# Antibody substitutions against a Bacillota mRNA interferase

An arginine on a strand of the target, an mRNA interferase from Bacillota, stood out in the binding site. In the starting antibody Fv, acidic side chains from CDR-H1 and CDR-H3 converged on it.

Target sequence: MKEFIYRKGDVFLADLGIPHGSEQGGRRPVVIIQNDDGCVYSPTVTMVPMTTAIKKPFQKSHYILRYSDCIRYRSMVEAEQIQTIDKDRIIRRIGHLDPRDISGIEEAMRNHFGFDIPDCIEAP

Starting Fv: VH: QVQLRESGPGLVKPSQTLSLTCTVSGDPINKPWDDLNWIRQRPGRGLEWIGYIDHEGITTYNPSLRSRIAISLETAKNQLSLRLSSVSAADTAIYYCARAILVYGEDGAIETITFWGQGTLVTVSS VL: DIQMTQSPSSLSASVGDRVTITCRASHNINNNLNWYQQKPGKAPKLLIYAAKNLQSGVPSRFSGSGSRTDFTLTISSLQPEDFAAYYCQQSQSNSYTFGQGTRLEIK

Co-folded model of the target and the binder:
């Protein structure tokens, strides 16, 4: 039985299974996005899948990875594709993202969920 | 360019342990997107996957051989090892080491066994 | 454990012929199928990955198709160097499985 230690920003190969509709599925790299404290006893882990299909690269919920040495292929994360998956779907560790890429993903998630929306309007 | 070369005894007696080493040159052995495999081909038969080891040393074995296999990685020597215990004539084969590349594209990720050694014949005989 | 069955086990063909080899998986493997060519006394060589994608350096007369459980390797116009054994292999499960092979012989 394989047990991994999961940290936010870790990249794993996972099998997401047969996709329904526009959901991302199949075997692909995923980025762990939950806090490290939440991983220890849970049978699940929360992640965002990576894709090499660079569609709508300027959408605020999308982030193209650009600082991490462990990424072999030009890849994007779509925050709207966030999933919680069973740890049995995790196949192996690929690496860990540069903090700047982790921050970019977190900003994409903030944009998707609408957190921290400013109350005031900036005037140029 | 990545090159793999198998080495070890060509003859092993029944009930003994078969031990092989694979030396990888031209590239580090422990790359995260790749795994290292042992594959064999018995006389007149097709290819049979034995197992692989990833860059962190985590192994996965063919279920039919699992109780007899040990695969290990010596990163300092850029070497992959196979031990197969309790051999019989059925273990006579050409043994290959191979590097699988995780290819990742629009349709997802697939491991492809891209770089192969030339193979080494191991005969199990009294 | 996923079983891979190739058909035919062997065939004879002439230079210029169109040749088709099939591979059937016992379980759904989506597109996680690779094709290899092996010449006598040589290690296998990757031809096609993910069912349909040509490996670098492989001639365009080779093509692959299929998904889920049924897959096909096609050689559109057979050349003398194509007489070899061909294997399919799945990477969907933790335990890689090869088909039993197809020998392609000169008529």
């Amino acid at each position: 039985m394989k047990e991994f230690i999961y940290r936010k920003g870790d990249v794993f190969l996972a099998d997401l299974g047969i996709p329904h509709g526009s959901e991302q599925g199949g075997r692909r790299p995923v980025v762990i996005i939950q806090n490290d404290d939440g991983c220890v006893y849970s049978p699940t882990v929360t992640m965002v899948p990576m894709t090499t299909a660079i569609k709508k690269p300027f959408q605020k919920s999308h982030y193209i990875l650009r600082y991490s040495d462990c990424i072999r292929y030009r890849s994007m994360v779509e925050a709207e594709q966030i999933q919680t998956i069973d740890k049995d779907r995790i196949i192996r560790r690929i690496g860990h993202l540069d903090p700047r890429d982790i921050s970019g993903i977190e900003e994409a998630m903030r944009n998707h969920f609408g957190f921290d929306i400013p109350d005031c309007i900036e005037a140029p | 360019q990545v090159q793999l070369r198998e080495s070890g005894p060509g003859l092993v007696k029944p009930s003994q342990t078969l031990s092989l080493t694979c030396t990888v040159s031209g590239d580090p052995i422990n790359k995260p997107w790749d795994d290292l495999n042992w594959i064999r081909q018995r006389p007149g038969r097709g290819l049979e996957w034995i197992g692989y080891i990833d860059h962190e040393g985590i192994t996965t074995y063919n279920p039919s051989l699992r109780s007899r296999i040990a695969i290990s990685l010596e990163t300092a020597k850029n070497q992959l090892s196979l031990r197969l215990s309790s051999v019989s004539a059925a273990d006579t084969a050409i043994y290959y080491c191979a590097r699988a590349i995780l290819v990742y594209g629009e349709d997802g990720a697939i491991e492809t066994i891209t770089f192969w050694g030339q193979g080494t014949l191991v005969t199990v005989s009294s | 454990d996923i079983q891979m069955t190739q058909s035919p086990s062997s065939l004879s063909a002439s230079v210029g012929d169109r040749v088709t080899i099939t591979c059937r998986a016992s379980h759904n493997i989506n597109n996680n199928l690779n094709w290899y060519q092996q010449k006598p006394g040589k290690a296998p060589k990757l031809l096609i990955y993910a069912a349909k994608n040509l490996q670098s350096g492989v001639p365009s007369r080779f093509s692959g198709s299929g998904s889920r459980t049924d897959f096909t390797l096609t050689i559109s116009s057979l050349q003398p160097e194509d007489f070899a054994a061909y294997y399919c292999q799945q990477s969907q499960s933790n335990s890689y499985t090869f088909g039993q092979g197809t020998r392609l012989e000169i008529k």

All structures and outcomes here were computed predictions, untested by experiment. The prefixes H: and L: mark the antibody's heavy and light chains, and target residues have no prefix. Numbering is sequential along each chain and follows no antibody scheme. Each trial was built on, and compared with, the best design so far, called the reference.

## Trial 1: D to S at H:54 and E to L at H:111

With D to S at position H:54 and E to L at position H:111, predicted affinity went down. H:E111 had formed salt bridges with R27 and R92, which leucine only grazed, and H:S54 lost a faint contact with R92. Losing the charge pairing was the likelier cause, though neither substitution was tested alone.

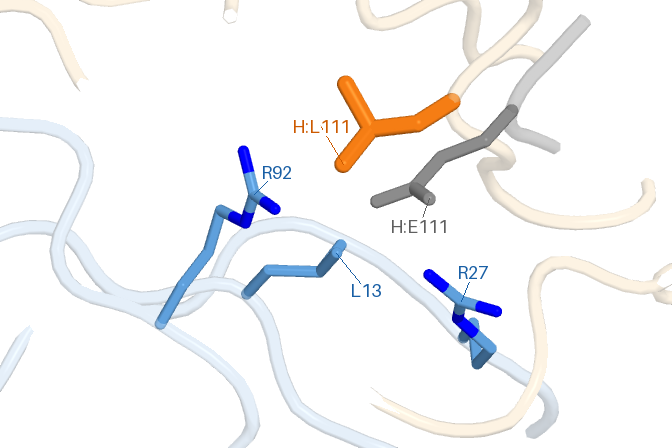
E to L at H:111 near L13, R27 and R92, with the old side chain gray, the new one orange and target residues blue. These views use one predicted model apiece and draw its polar contacts as dashes; the text counts only contacts that most of the models share.

## Trial 2: D to N at H:35 and I to Y at H:101

The variant with D to N at position H:35 and I to Y at position H:101 paralleled the reference in modelled binding. Neutral asparagine gave up the salt bridge to R92, while tyrosine, like isoleucine, hardly reached R72. That bridge seemed dispensable here, perhaps because H:E111 also paired with R92. Neither substitution was kept.

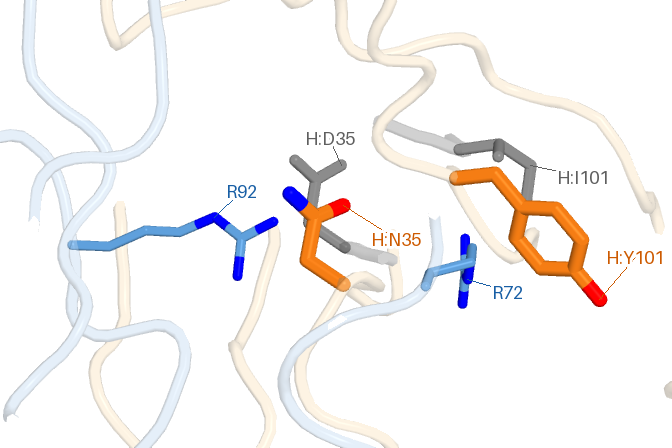
D to N at H:35 and I to Y at H:101, with R72 and R92.

## Trial 3: D to Y at H:54

The variant with D to Y at position H:54 showed essentially unchanged predicted binding. The tyrosine in CDR-H2 lay against R92, which aspartate had only brushed. The added contact brought no evident benefit, and the starting design remained the reference.

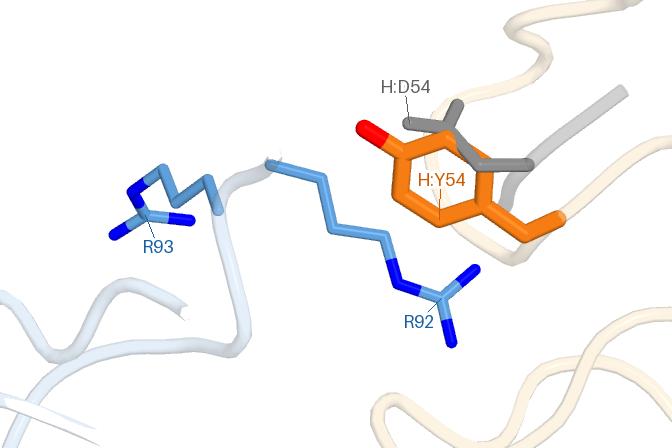
D to Y at H:54, with R92 and R93.

## Trial 4: P to G at H:32

Introducing P to G at position H:32 was expected to make binding tighter. The CDR-H1 proline had skimmed R92, R93 and I94, whereas glycine hydrogen-bonded to R92 through its backbone. Glycine has the amide hydrogen that proline lacks and far more flexibility, which may have let the loop settle against the strand. Elsewhere, H:K31 no longer sat close to the like-charged R72 and H:A109 gained packing against R27, although H:W33 lost I71 and H:E111 lost its bridge to R27. This variant became the reference.

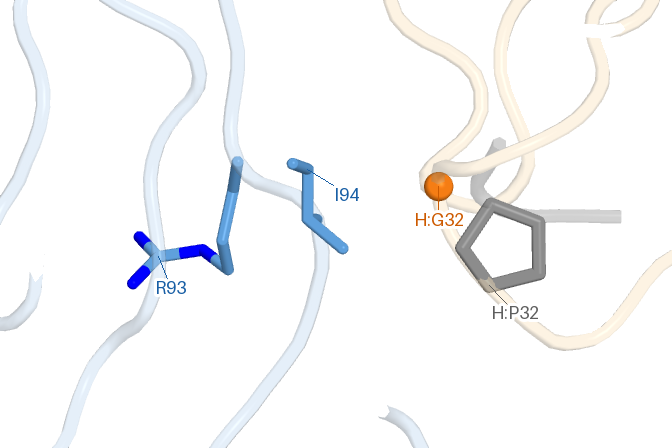
P to G at H:32, with R93 and I94.

## Trial 5: Y to F at H:104 and G to Q at H:108

The computed effect on affinity of Y to F at position H:104 with G to Q at position H:108 was beneficial. Without the hydroxyl, H:F104 lost hydrogen bonds to the backbone of M50 and T51, but its ring nestled among R28, P29, M50, T51, T52 and Y73. Where glycine had scarcely met R27, H:Q108 hydrogen-bonded to the backbone of G25 and R27 and rested on G26.

Between them in CDR-H3, H:D107 gained a salt bridge to R28 and hydrogen bonds to R28 and T51, suggesting a better-seated loop. This trial could not divide the credit, and both substitutions entered the reference.

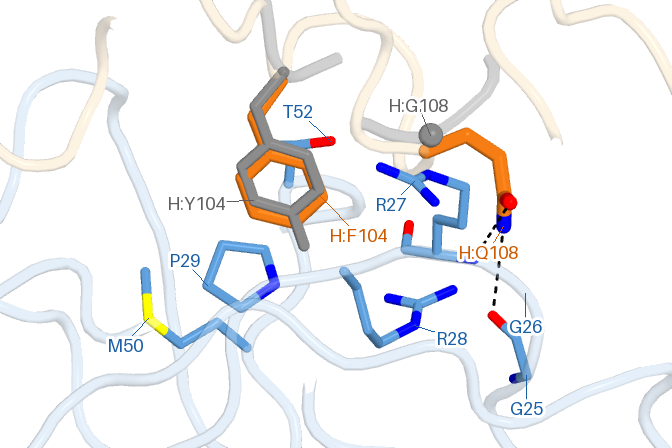
Y to F at H:104 and G to Q at H:108, with G25 through P29, M50 and T52.

## Trial 6: Q to R at L:92

With Q to R at position L:92, predicted affinity stayed flat. The CDR-L3 arginine retained the backbone hydrogen bond to R27 and added a salt bridge to D15, while L:N94 also bonded to R27. The new positive charge lay near R27, however, and repulsion may have offset these gains. Glutamine was kept.

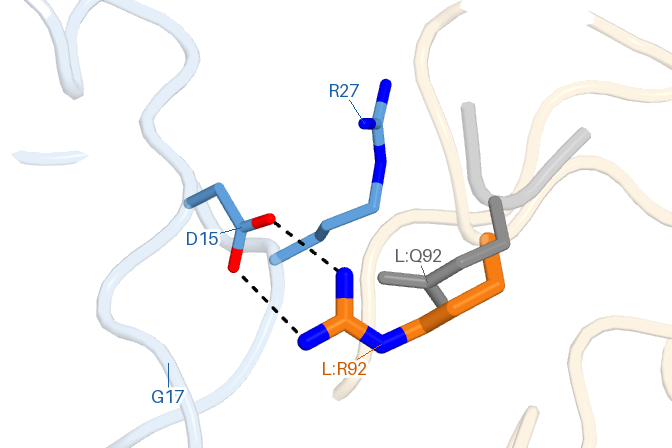
Q to R at L:92, with D15, G17 and R27.

## Trial 7: D to E at H:107

The variant with D to E at position H:107 roughly matched the reference in predicted binding and was set aside. The longer acid kept only a backbone hydrogen bond to R28, losing the salt bridge and the contacts with T51 and T52. The backbones of H:G105 and H:E106 bonded to T52 instead, possibly compensating.

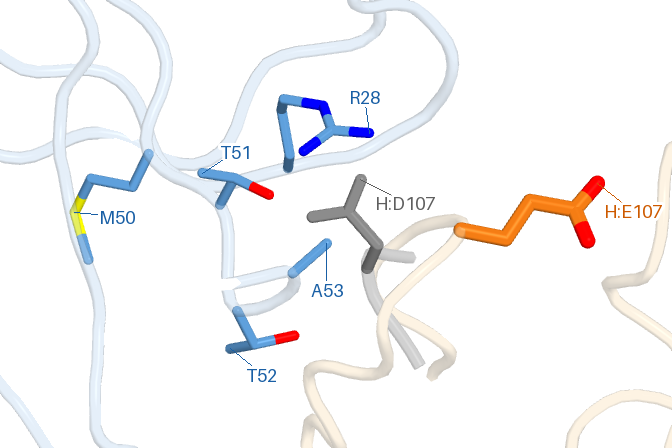
D to E at H:107, with R28 and M50 through A53.

## Trial 8: E to D at H:56

The variant with E to D at position H:56 showed about the same computed binding and was not adopted. The shorter CDR-H2 acid lost its packing against R93 but preserved the salt bridge, and H:H55 gained a hydrogen bond to the R93 backbone. Either acid appeared to serve.

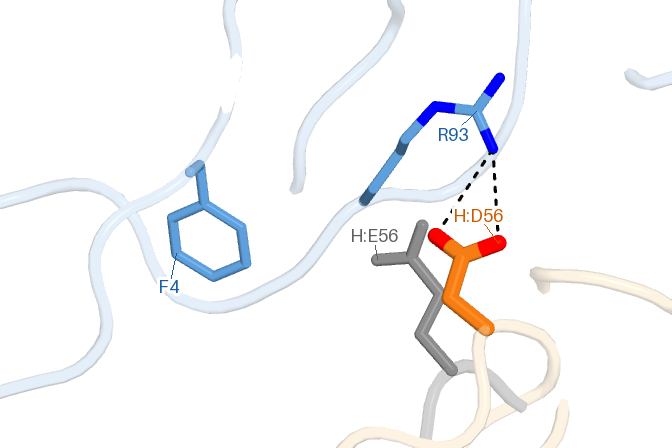
E to D at H:56, with F4 and R93.

## Trial 9: T to D at H:114

Introducing T to D at position H:114 was expected to make no real difference to binding. Neither residue made lasting contact with the target from this part of CDR-H3, so the added charge had no direct partner there. The reference stood.

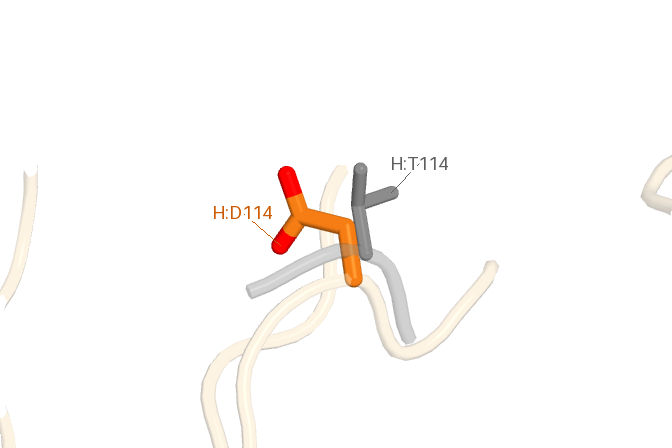
T to D at H:114, with no target residue near enough to draw.

## Trial 10: V to I at H:103 and N to E at L:94

For V to I at position H:103 with N to E at position L:94, the expected effect on affinity was negligible. Isoleucine leaned on Y73 and glutamate on I91, where the earlier contacts had been marginal. The closer packing yielded no clear advantage, and neither was retained.

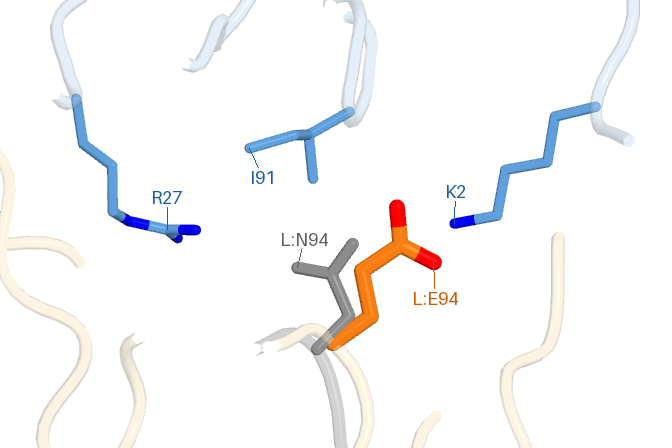
N to E at L:94, with K2, R27 and I91.

## Trial 11: I to S at H:58 and F to D at H:104

With I to S at position H:58 and F to D at position H:104, predicted affinity fell sharply. Serine lost contact with F4 but hydrogen-bonded to K2. Aspartate reached only T52 and Y73, abandoning R28, P29, M50 and T51, and H:D107 lost its R28 salt bridge and its hold on T51. Placing a charge in a space suited to a nonpolar ring was plausibly costly, though the serine may have contributed. Both were discarded.

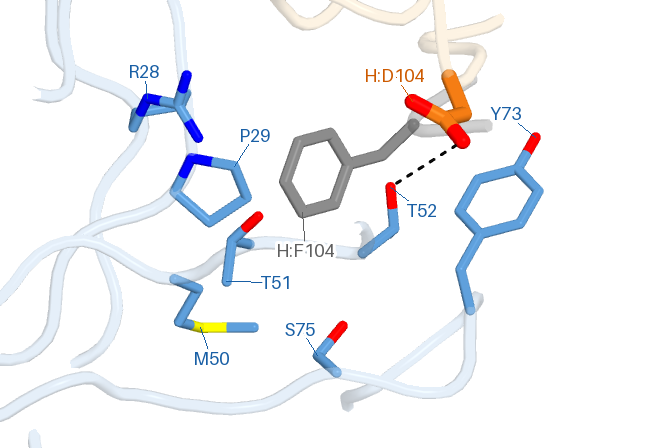
F to D at H:104, with R28, P29, M50 through T52, Y73 and S75.

## Trial 12: L to S at H:102 and N to A at L:94

The variant with L to S at position H:102 and N to A at position L:94 greatly underperformed the reference in modelled binding. Serine exchanged leucine's packing against L13 for hydrogen bonds with Y73 and R92, while alanine lost only glancing contacts with R27 and I91. The lost hydrophobic contact was the more probable cause, since new hydrogen bonds must compete with water, but it was not isolated.

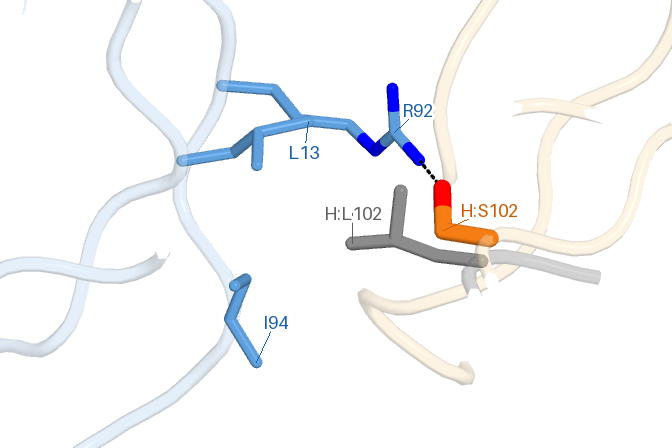
L to S at H:102, with L13, R92 and I94.

## Trial 13: V to I at H:103

The variant with V to I at position H:103 alone showed no appreciable change in predicted binding. As in trial 10, the extra carbon turned a light touch on Y73 into packing, to no apparent advantage. Valine stayed.

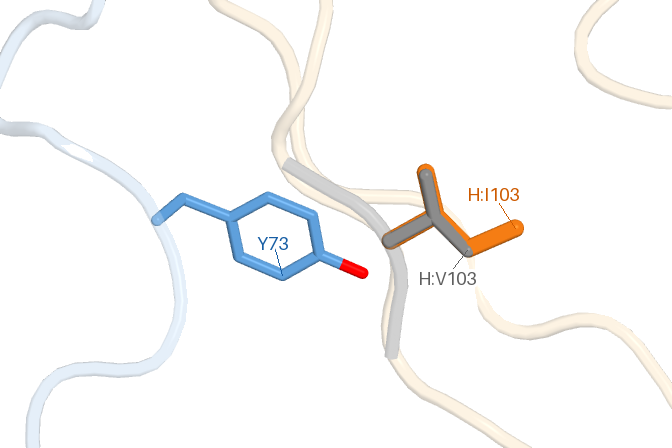
V to I at H:103, with Y73.

## Trial 14: I to V at H:58

Introducing I to V at position H:58 was expected to leave binding much as it was. The smaller CDR-H2 side chain still met K2 but no longer reached F4, suggesting that the F4 contact mattered little. The reference kept isoleucine.

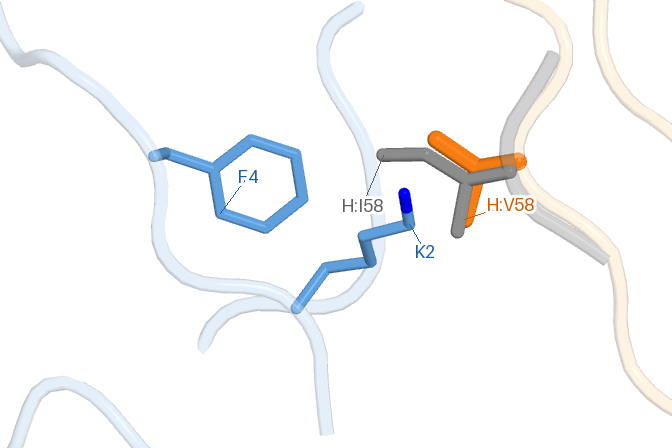
I to V at H:58, with K2 and F4.

## Trial 15: F to I at H:104

The predicted effect on affinity of F to I at position H:104 was about neutral, and phenylalanine stayed. Of the ring's partners, isoleucine retained only T52 and Y73, as aspartate had in trial 11. Nonpolar character therefore seemed more important here than aromaticity or reach.

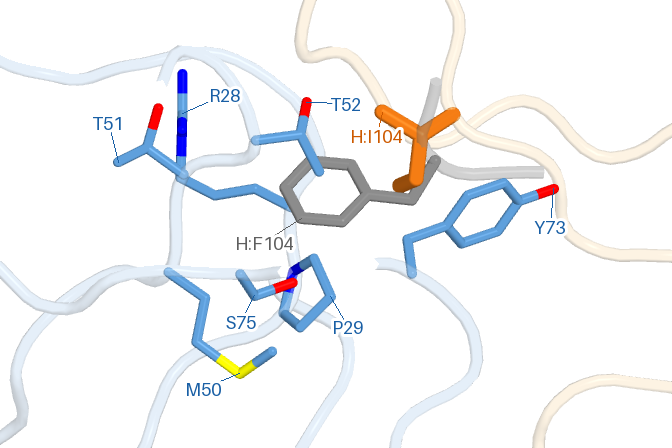
F to I at H:104, with R28, P29, M50 through T52, Y73 and S75.

## Trial 16: Q to G at H:108

With Q to G at position H:108, computed affinity held about level, and the reference stood. The reversion removed glutamine's bonds to G25 and R27 and its packing against G26, along with the bonds from H:D107 to R28 and T51. H:G105 gained a backbone bond to T52. Tolerance of these losses suggested that the gain in trial 5 owed more to H:F104, though the contacts did not explain why removing a bonded hydroxyl would help.

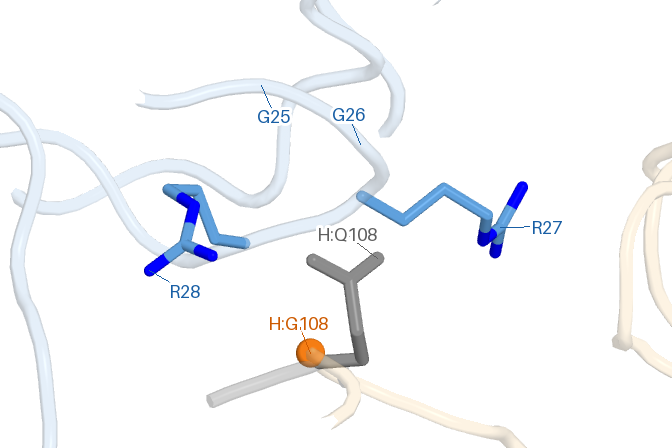
Q to G at H:108, with G25 through R28.

## The resulting design

The best design carried P to G at position H:32, Y to F at position H:104 and G to Q at position H:108. It was predicted to bind far better than the starting Fv, and its interface was modelled with confidence.

Final Fv: VH: QVQLRESGPGLVKPSQTLSLTCTVSGDPINKGWDDLNWIRQRPGRGLEWIGYIDHEGITTYNPSLRSRIAISLETAKNQLSLRLSSVSAADTAIYYCARAILVFGEDQAIETITFWGQGTLVTVSS VL: DIQMTQSPSSLSASVGDRVTITCRASHNINNNLNWYQQKPGKAPKLLIYAAKNLQSGVPSRFSGSGSRTDFTLTISSLQPEDFAAYYCQQSQSNSYTFGQGTRLEIK

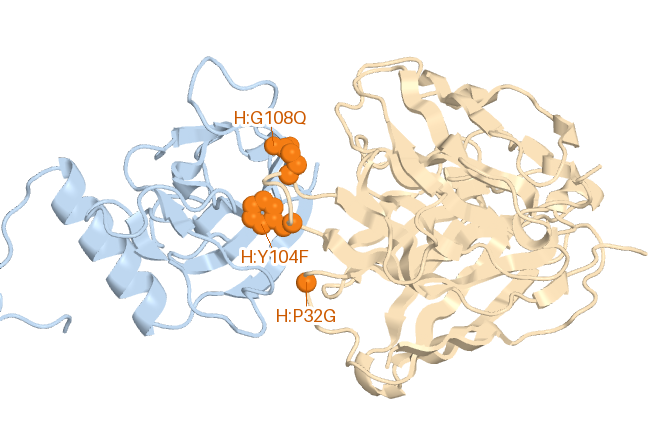
The final complex, with the target pale blue, the binder pale orange and side chains that differ from the start as orange spheres.

## What the predictions favored

The heavy chain carried most of the interface. The predictions favored glycine at H:32, the only substitution to help when tried alone, beside H:W33, which was never varied and spanned P29, C70, R72, Y73 and I94. In CDR-H3 they favored leucine at H:102 against L13, and phenylalanine or isoleucine at H:104 against T52 and Y73.

Acids complemented the target's arginines: H:D34 faced R72, either acid at H:56 faced R93, H:D107 faced R28, and H:D35 and H:E111 faced R92. Conservative changes at H:58, H:103 and H:107 were tolerated, as was glycine at H:108, while extra contacts at H:54 or on the light chain gained nothing clear.

The warnings all came from paired substitutions and so remained inferences. The predictions argued against replacing the acid at H:111 with a hydrophobic residue, placing a small polar side chain at H:102, or putting a negative charge at H:104.